Scientist: The target is a BolA family transcriptional regulator from Alphaproteobacteria: MDESTIYKKLYHCFKPSILKIENESHLHKNHPQSPKSGNSHFSIVIKSETFHGLSRLDSQRKIYAALNEELKGELHALRIKILY

The starting design is a 94-residue minibinder: MSKEELRRRLEEIFEDFLDFLRERGVSERAYENAKRQMSSMLEVFLAMAEMYGGEADPAALEQYAEFAADVIEDLAGPELAEEALAFLRRKAAQ

Backbone model:
């Protein structure tokens, strides 16, 4: 799993007008639980009309649901900034 | 860290967040809205920690504080949100 996989899934689900993804795994490589793959921690900045009228909580839940399989694997944490 | 420690630390951030809101005198509606969102997100972070086995990732603490700041930004604007984040980070470092 890599940035490209995350990007494709989020784009498919939300058709965002802004989607920026940064791999932050290097900032956490000393954590005991971090995989050695370098694909464990990502930050996401996303703006999508699909979040219009949703609470921040509901918007975050939709993003976690879209990446559910990745979160079961190597993906340990997402830093999410939603722009409305 | 253990899952028990993660829960304790997340609950501390939650309580500090509520104290912050009360000190700033936000409306009752804003307070209840923020409280509901934070309580629900706490459970989301704990459920995610269950998926990873026995050790919890401390990155979750910073992410929860950042979520709190985003909630305040939605309710009361970016200036108060930045103040809240600084406050929560100071408390988390203790």
């Amino acid at each position: 799993m890599d940035e490209s996989t995350i990007y494709k899934k989020l784009y498919h689900c939300f058709k965002p007008s802004i989607l920026k993804i940064e791999n932050e795994s290097h900032l956490h490589k000393n954590h005991p639980q971090s995989p050695k793959s370098g694909n464990s921690h990502f930050s996401i900045v996303i703006k999508s009309e699909t979040f219009h009228g949703l609470s921040r909580l509901d918007s975050q839940r939709k993003i976690y649901a879209a990446l559910n399989e990745e979160l079961k694997g190597e993906l340990h944490a997402l830093r999410i900034k939603i722009l409305y | 860290m253990s899952k028990e420690e993660l829960r304790r630390r997340l609950e501390e951030i939650f309580e500090d967040f509520l104290d912050f809101l009360r000190e700033r005198g936000v409306s009752e509606r804003a307070y209840e809205n923020a409280k509901r969102q934070m309580s629900s997100m706490l459970e989301v972070f704990l459920a995610m920690a269950e998926m990873y086995g026995g050790e919890a990732d401390p990155a979750a603490l910073e992410q929860y504080a950042e979520f709190a700041a985003d909630v305040i930004e939605d309710l009361a604007g970016p200036e108060l949100a930045e103040e809240a984040l600084a406050f929560l980070r100071r408390k988390a470092a203790q």

Which site are we looking at?

Colleague: It spans a helical stretch of the target from R56 to K72, the loop carrying H76, and the strand from A77 to K81. The starting design has no reliable placement on the target. All structures and binding effects here are model predictions, so experiments might show something different.

Scientist: Assume the first trial introduces P to Q at position 58, in the binder's third helix. Is binding predicted to drop?

Colleague: Yes, it's predicted to drop. Neither version docks reliably, so contacts can't explain why.

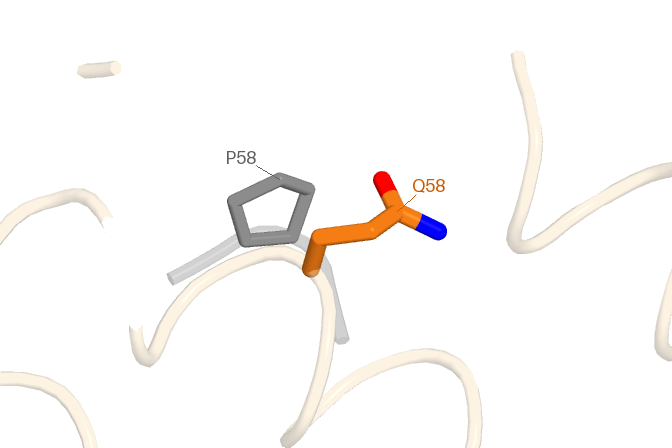
P to Q at position 58, with the old side chain gray and the new one orange; target residues, blue in other close-ups, are too distant to appear. In every panel, a dashed line is a polar contact in that particular model; the text goes by what most predictions agree on, which may be fewer bonds.

Scientist: What happens to binding with D to H at position 57, in the preceding loop?

Colleague: It likely goes down, again with no dependable contacts before or after. The start remains the running best.

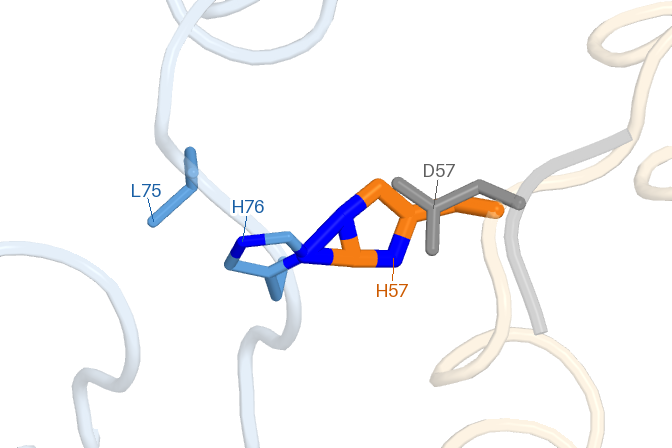
D to H at position 57, with target L75 and H76.

Scientist: Is S to D at position 40, together with D to I at position 74, deleterious?

Colleague: Yes, it's predicted to be. Placement stays uncertain, and neither mutation can be blamed individually.

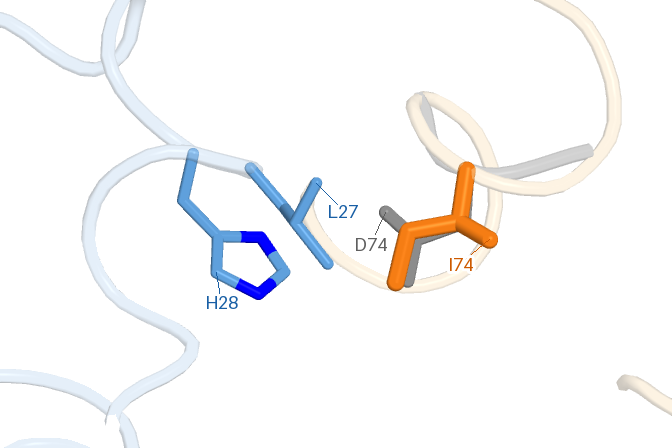
D to I at position 74, with target L27 and H28.

Scientist: Suppose we have Y to R at position 52, in the second helix. Is binding predicted to drop?

Colleague: No, it's predicted to rise sharply, making this the running best. The binder now has a definite placement, with R52 lying against target H76 and hydrogen bonding to it and to the backbone of target L71 and G73. Arginine's reach and multiple donors probably suit the loop's carbonyl oxygens.

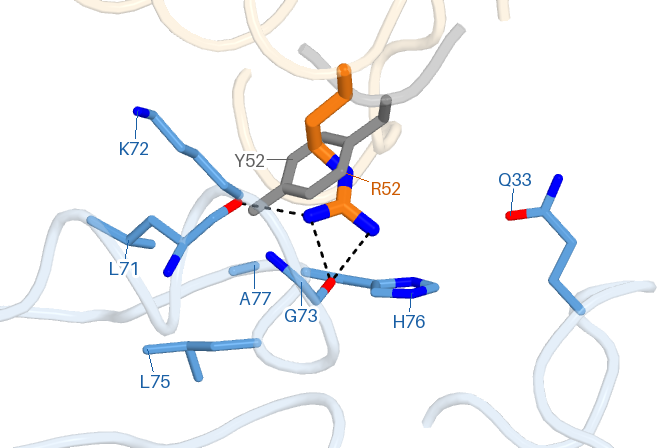
Y to R at position 52, with target L71, G73, L75 and H76.

Scientist: Binder D74 now rests against target R56 in a salt bridge. What happens with D to T at position 74?

Colleague: Binding likely falls steeply, and the placement becomes uncertain. Neutral threonine presumably can't replace the charge pairing.

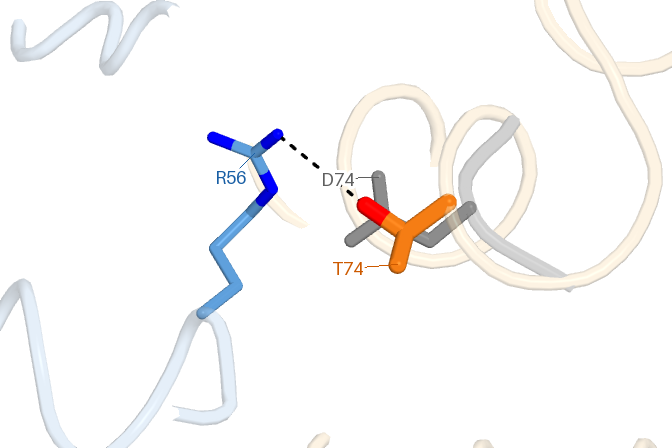
D to T at position 74, with target R56.

Scientist: Binder D70 lies against target R56 and forms salt bridges with it and K81. Is D to Y at position 70 deleterious?

Colleague: Yes, severely, in the prediction. No reliable docking remains, probably because a bulky, neutral ring replaces a carboxylate between positive charges.

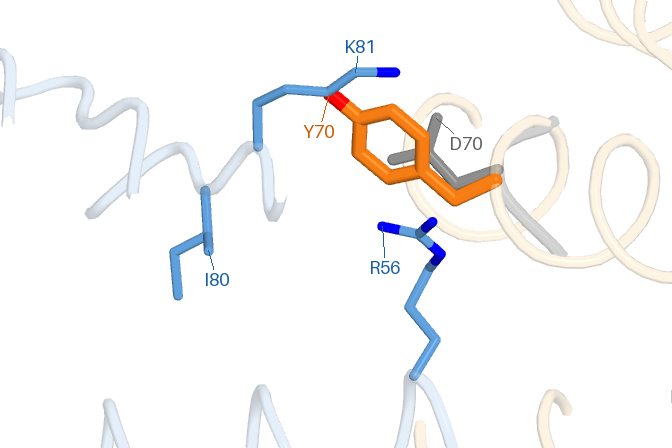
D to Y at position 70, with target R56, I80 and K81.

Scientist: Binder F67 nestles against target R56, L57 and Q60. Given F to M at position 67, is binding predicted to drop?

Colleague: Yes, by a lot, and the binder loses its clear placement. Methionine is hydrophobic too, so the ring's flat, rigid shape may be what matters.

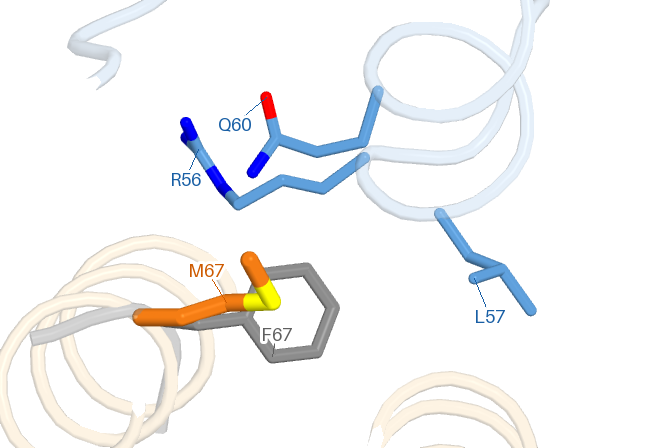
F to M at position 67, with target R56, L57 and Q60.

Scientist: What happens with A to S at position 59 plus D to Y at position 70? Binder A59 grazes target H28, H41 and A77, while D70 makes those salt bridges.

Colleague: Binding likely goes far down, with no trustworthy placement. The tyrosine does that alone, so this says little about serine.

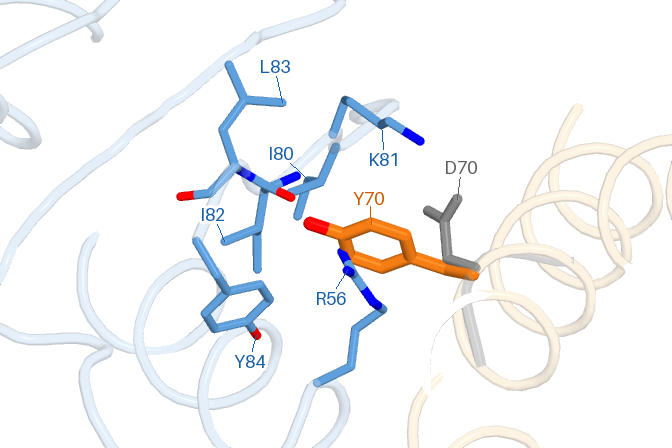
D to Y at position 70 in the double variant, with target R56 and I80 through Y84.

Scientist: Binder Q63 leans on target R79. Is Q to E at position 63 deleterious?

Colleague: Yes, it's predicted to be. E63 contacts target A77, L78 and R79 and hydrogen bonds to L78's backbone. Other contacts appear too, but binder R52 trades its hydrogen bond with target H76 for one with the L75 backbone. That trade, or partly burying a charge, might outweigh the gains.

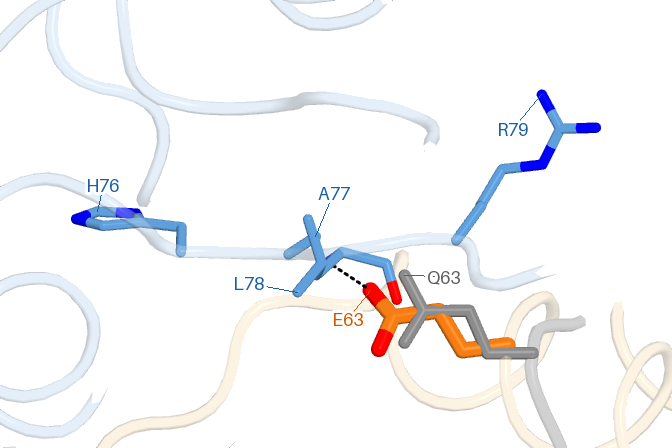
Q to E at position 63, with target H76 through R79.

Scientist: Assume A to Q at position 59 and D to L at position 74, replacing that grazing alanine and an aspartate paired with target R56. Is binding predicted to drop?

Colleague: Yes, greatly. The binder docks differently, with Q59 hydrogen bonding to target K15 and L74 brushing target K8. Losing the salt bridge is a plausible cause, as with threonine, though this trial doesn't isolate it.

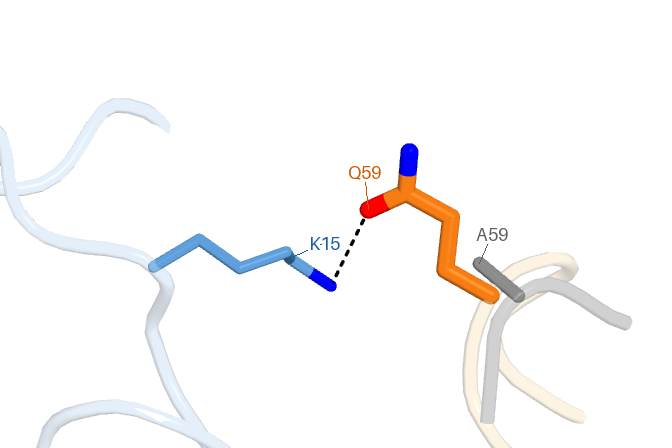
A to Q at position 59, with target K15.

Scientist: Binder M51 sits against target L71 and K72. What happens with M to Y at position 51?

Colleague: Binding likely goes down. Tyrosine keeps only the target K72 contact, perhaps because it fits this surface less readily than flexible methionine.

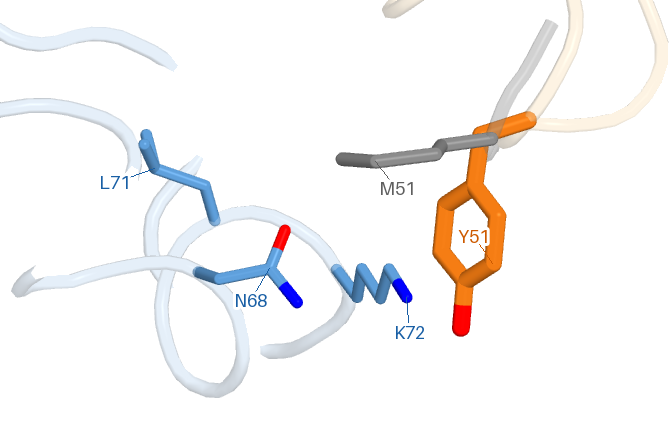
M to Y at position 51, with target N68, L71 and K72.

Scientist: Binder S40 contacts target L57. Is S to G at position 40 deleterious?

Colleague: No, it's predicted to be advantageous, and it joins R52 in the running best. G40 only skims target L57 and R61, but binder Q37 gains a hydrogen bond to the target's R56 backbone. Removing the side chain may let the helices settle closer.

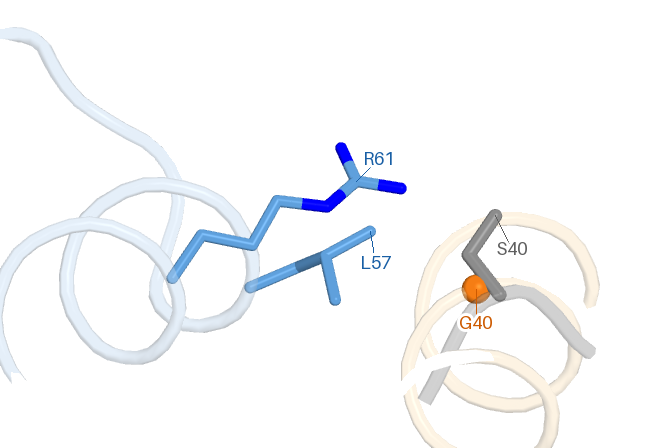
S to G at position 40, with target L57 and R61.

Scientist: Suppose we take D to E at position 74, where aspartate pairs with target R56. Is binding predicted to drop?

Colleague: No, it's predicted to stay about level, so D74 stays. Glutamate keeps the packing and salt bridge, although binder D70 loses its own bridge to R56. Charge seems to matter more than length at 74.

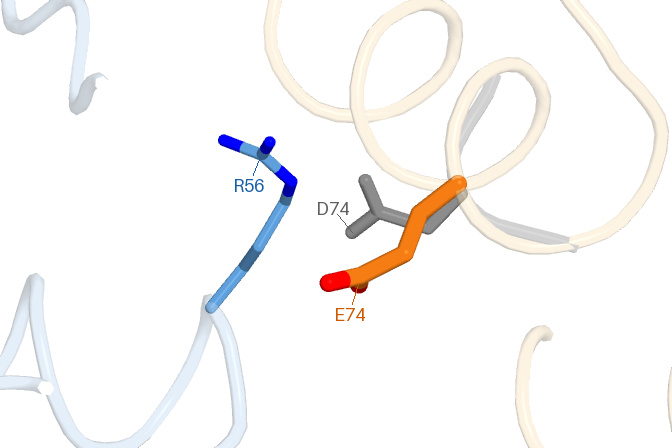
D to E at position 74, with target R56.

Scientist: What happens with R to Y at position 52 plus E to Q at position 73? Binder R52 bonds to target L71, G73 and H76, while E73 hardly reaches target K81.

Colleague: Binding likely drops a long way. Y52 lies against target H76 and hydrogen bonds to the L75 and H76 backbone, while Q73 has no lasting contact. Among other shifts, binder M51 loses target K72. I suspect the missing arginine, given the earlier single mutation, but Q73 could contribute.

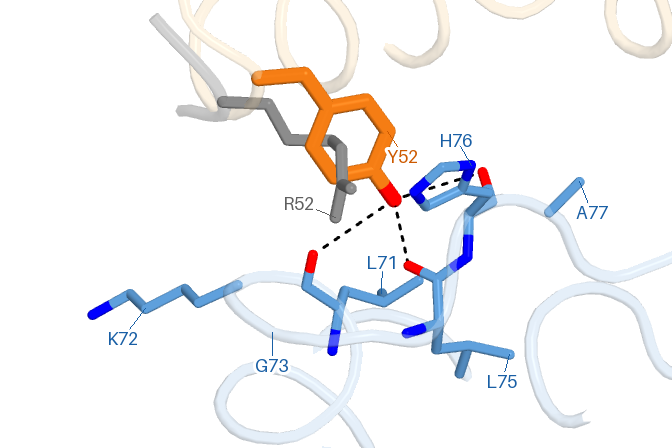
R to Y at position 52, with target L71, G73, L75 and H76.

Scientist: Binder M48 rests on target Y64, and binder A60 has no consistent partner. Is M to I at position 48 with A to Y at position 60 deleterious?

Colleague: No, the pair is predicted to help, and both enter the running best. I48 contacts target Y64 and L71, and Y60 reaches target A77. Binder F45 now meets target Y64, binder M51 exchanges target L71 for N68, and binder R52 adds a bond to the target's L75 backbone. Fuller packing may explain it, but neither mutation can take sole credit.

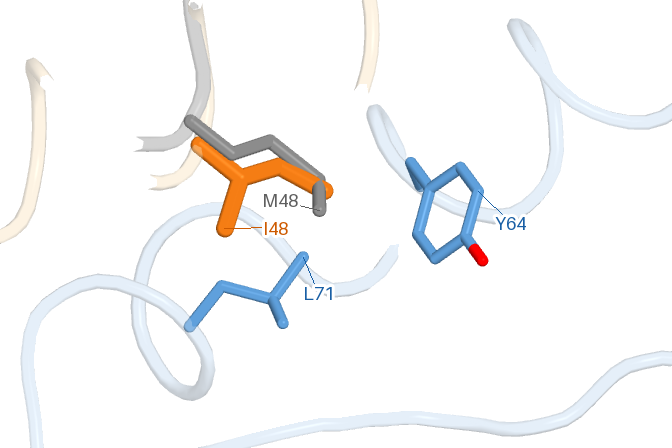
M to I at position 48, with target Y64 and L71.

Scientist: Assume F to W at position 67, replacing the ring against target R56, L57 and Q60. Is binding predicted to drop?

Colleague: Yes, it's predicted to drop. Tryptophan keeps target Q60 and reaches I80 but leaves R56 and L57, while binder M41 picks up R56. Together with the methionine result, this suggests a space shaped for phenylalanine.

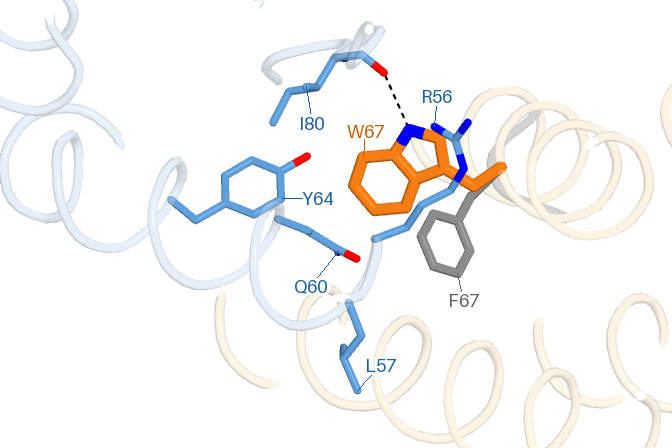
F to W at position 67, with target R56, L57, Q60, Y64 and I80.

Scientist: Binder R36 just brushes target L57. What happens with R to T at position 36?

Colleague: Binding likely stays put, and the running best keeps arginine. Threonine makes the same glancing contact, suggesting a peripheral position.

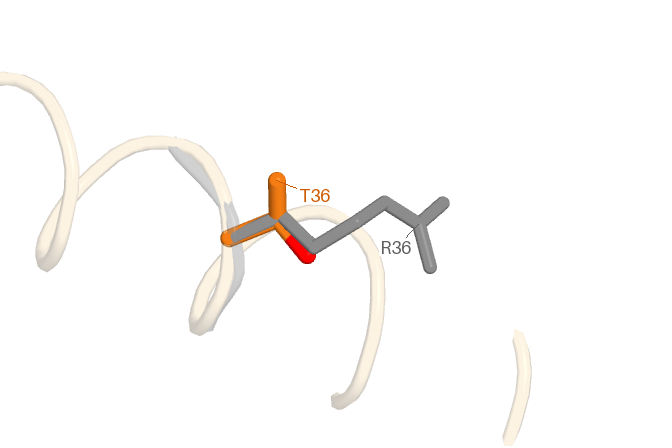
R to T at position 36, with no target residue near enough to draw.

Scientist: Which design comes out best overall?

Colleague: The one carrying G40, I48, R52 and Y60, predicted to bind far better than the start, with a confidently modelled interface: MSKEELRRRLEEIFEDFLDFLRERGVSERAYENAKRQMSGMLEVFLAIAEMRGGEADPAYLEQYAEFAADVIEDLAGPELAEEALAFLRRKAAQ

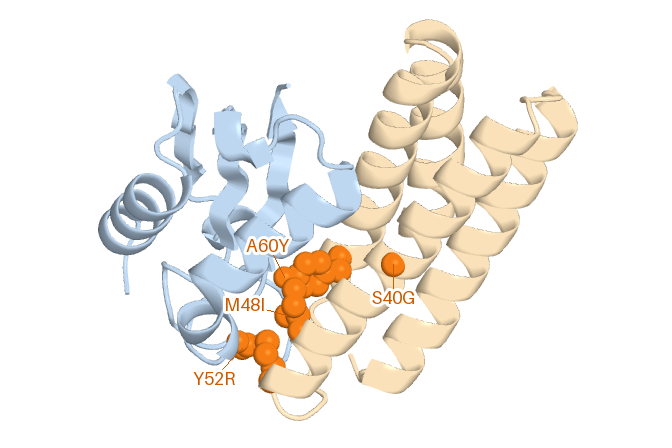
The whole final complex, with the target pale blue, the binder pale orange and side chains that differ from the start as orange spheres.

Scientist: So what does this target want from a binder?

Colleague: The predictions favor arginine at binder position 52, hydrogen bonding to the target between L71 and H76. They also favor acidic side chains facing the target's positive charges: aspartate at 70 for R56 and K81, and aspartate or glutamate at 74 for R56.

For packing, they favor phenylalanine at 67, methionine at 51, glycine at 40 beside target L57, and I48 with Y60 as a pair. Binder M41, V44 and F45 also cover target Y64, and binder E66 pairs with target R79, though no trial varies these. Binder D57 hydrogen bonds to target H41 in the final model.

They argue against removing the charge at 70 or 74, and against methionine or tryptophan at 67, tyrosine at 51 or 52, and glutamate at 63, where extra contacts still come with weaker predicted binding.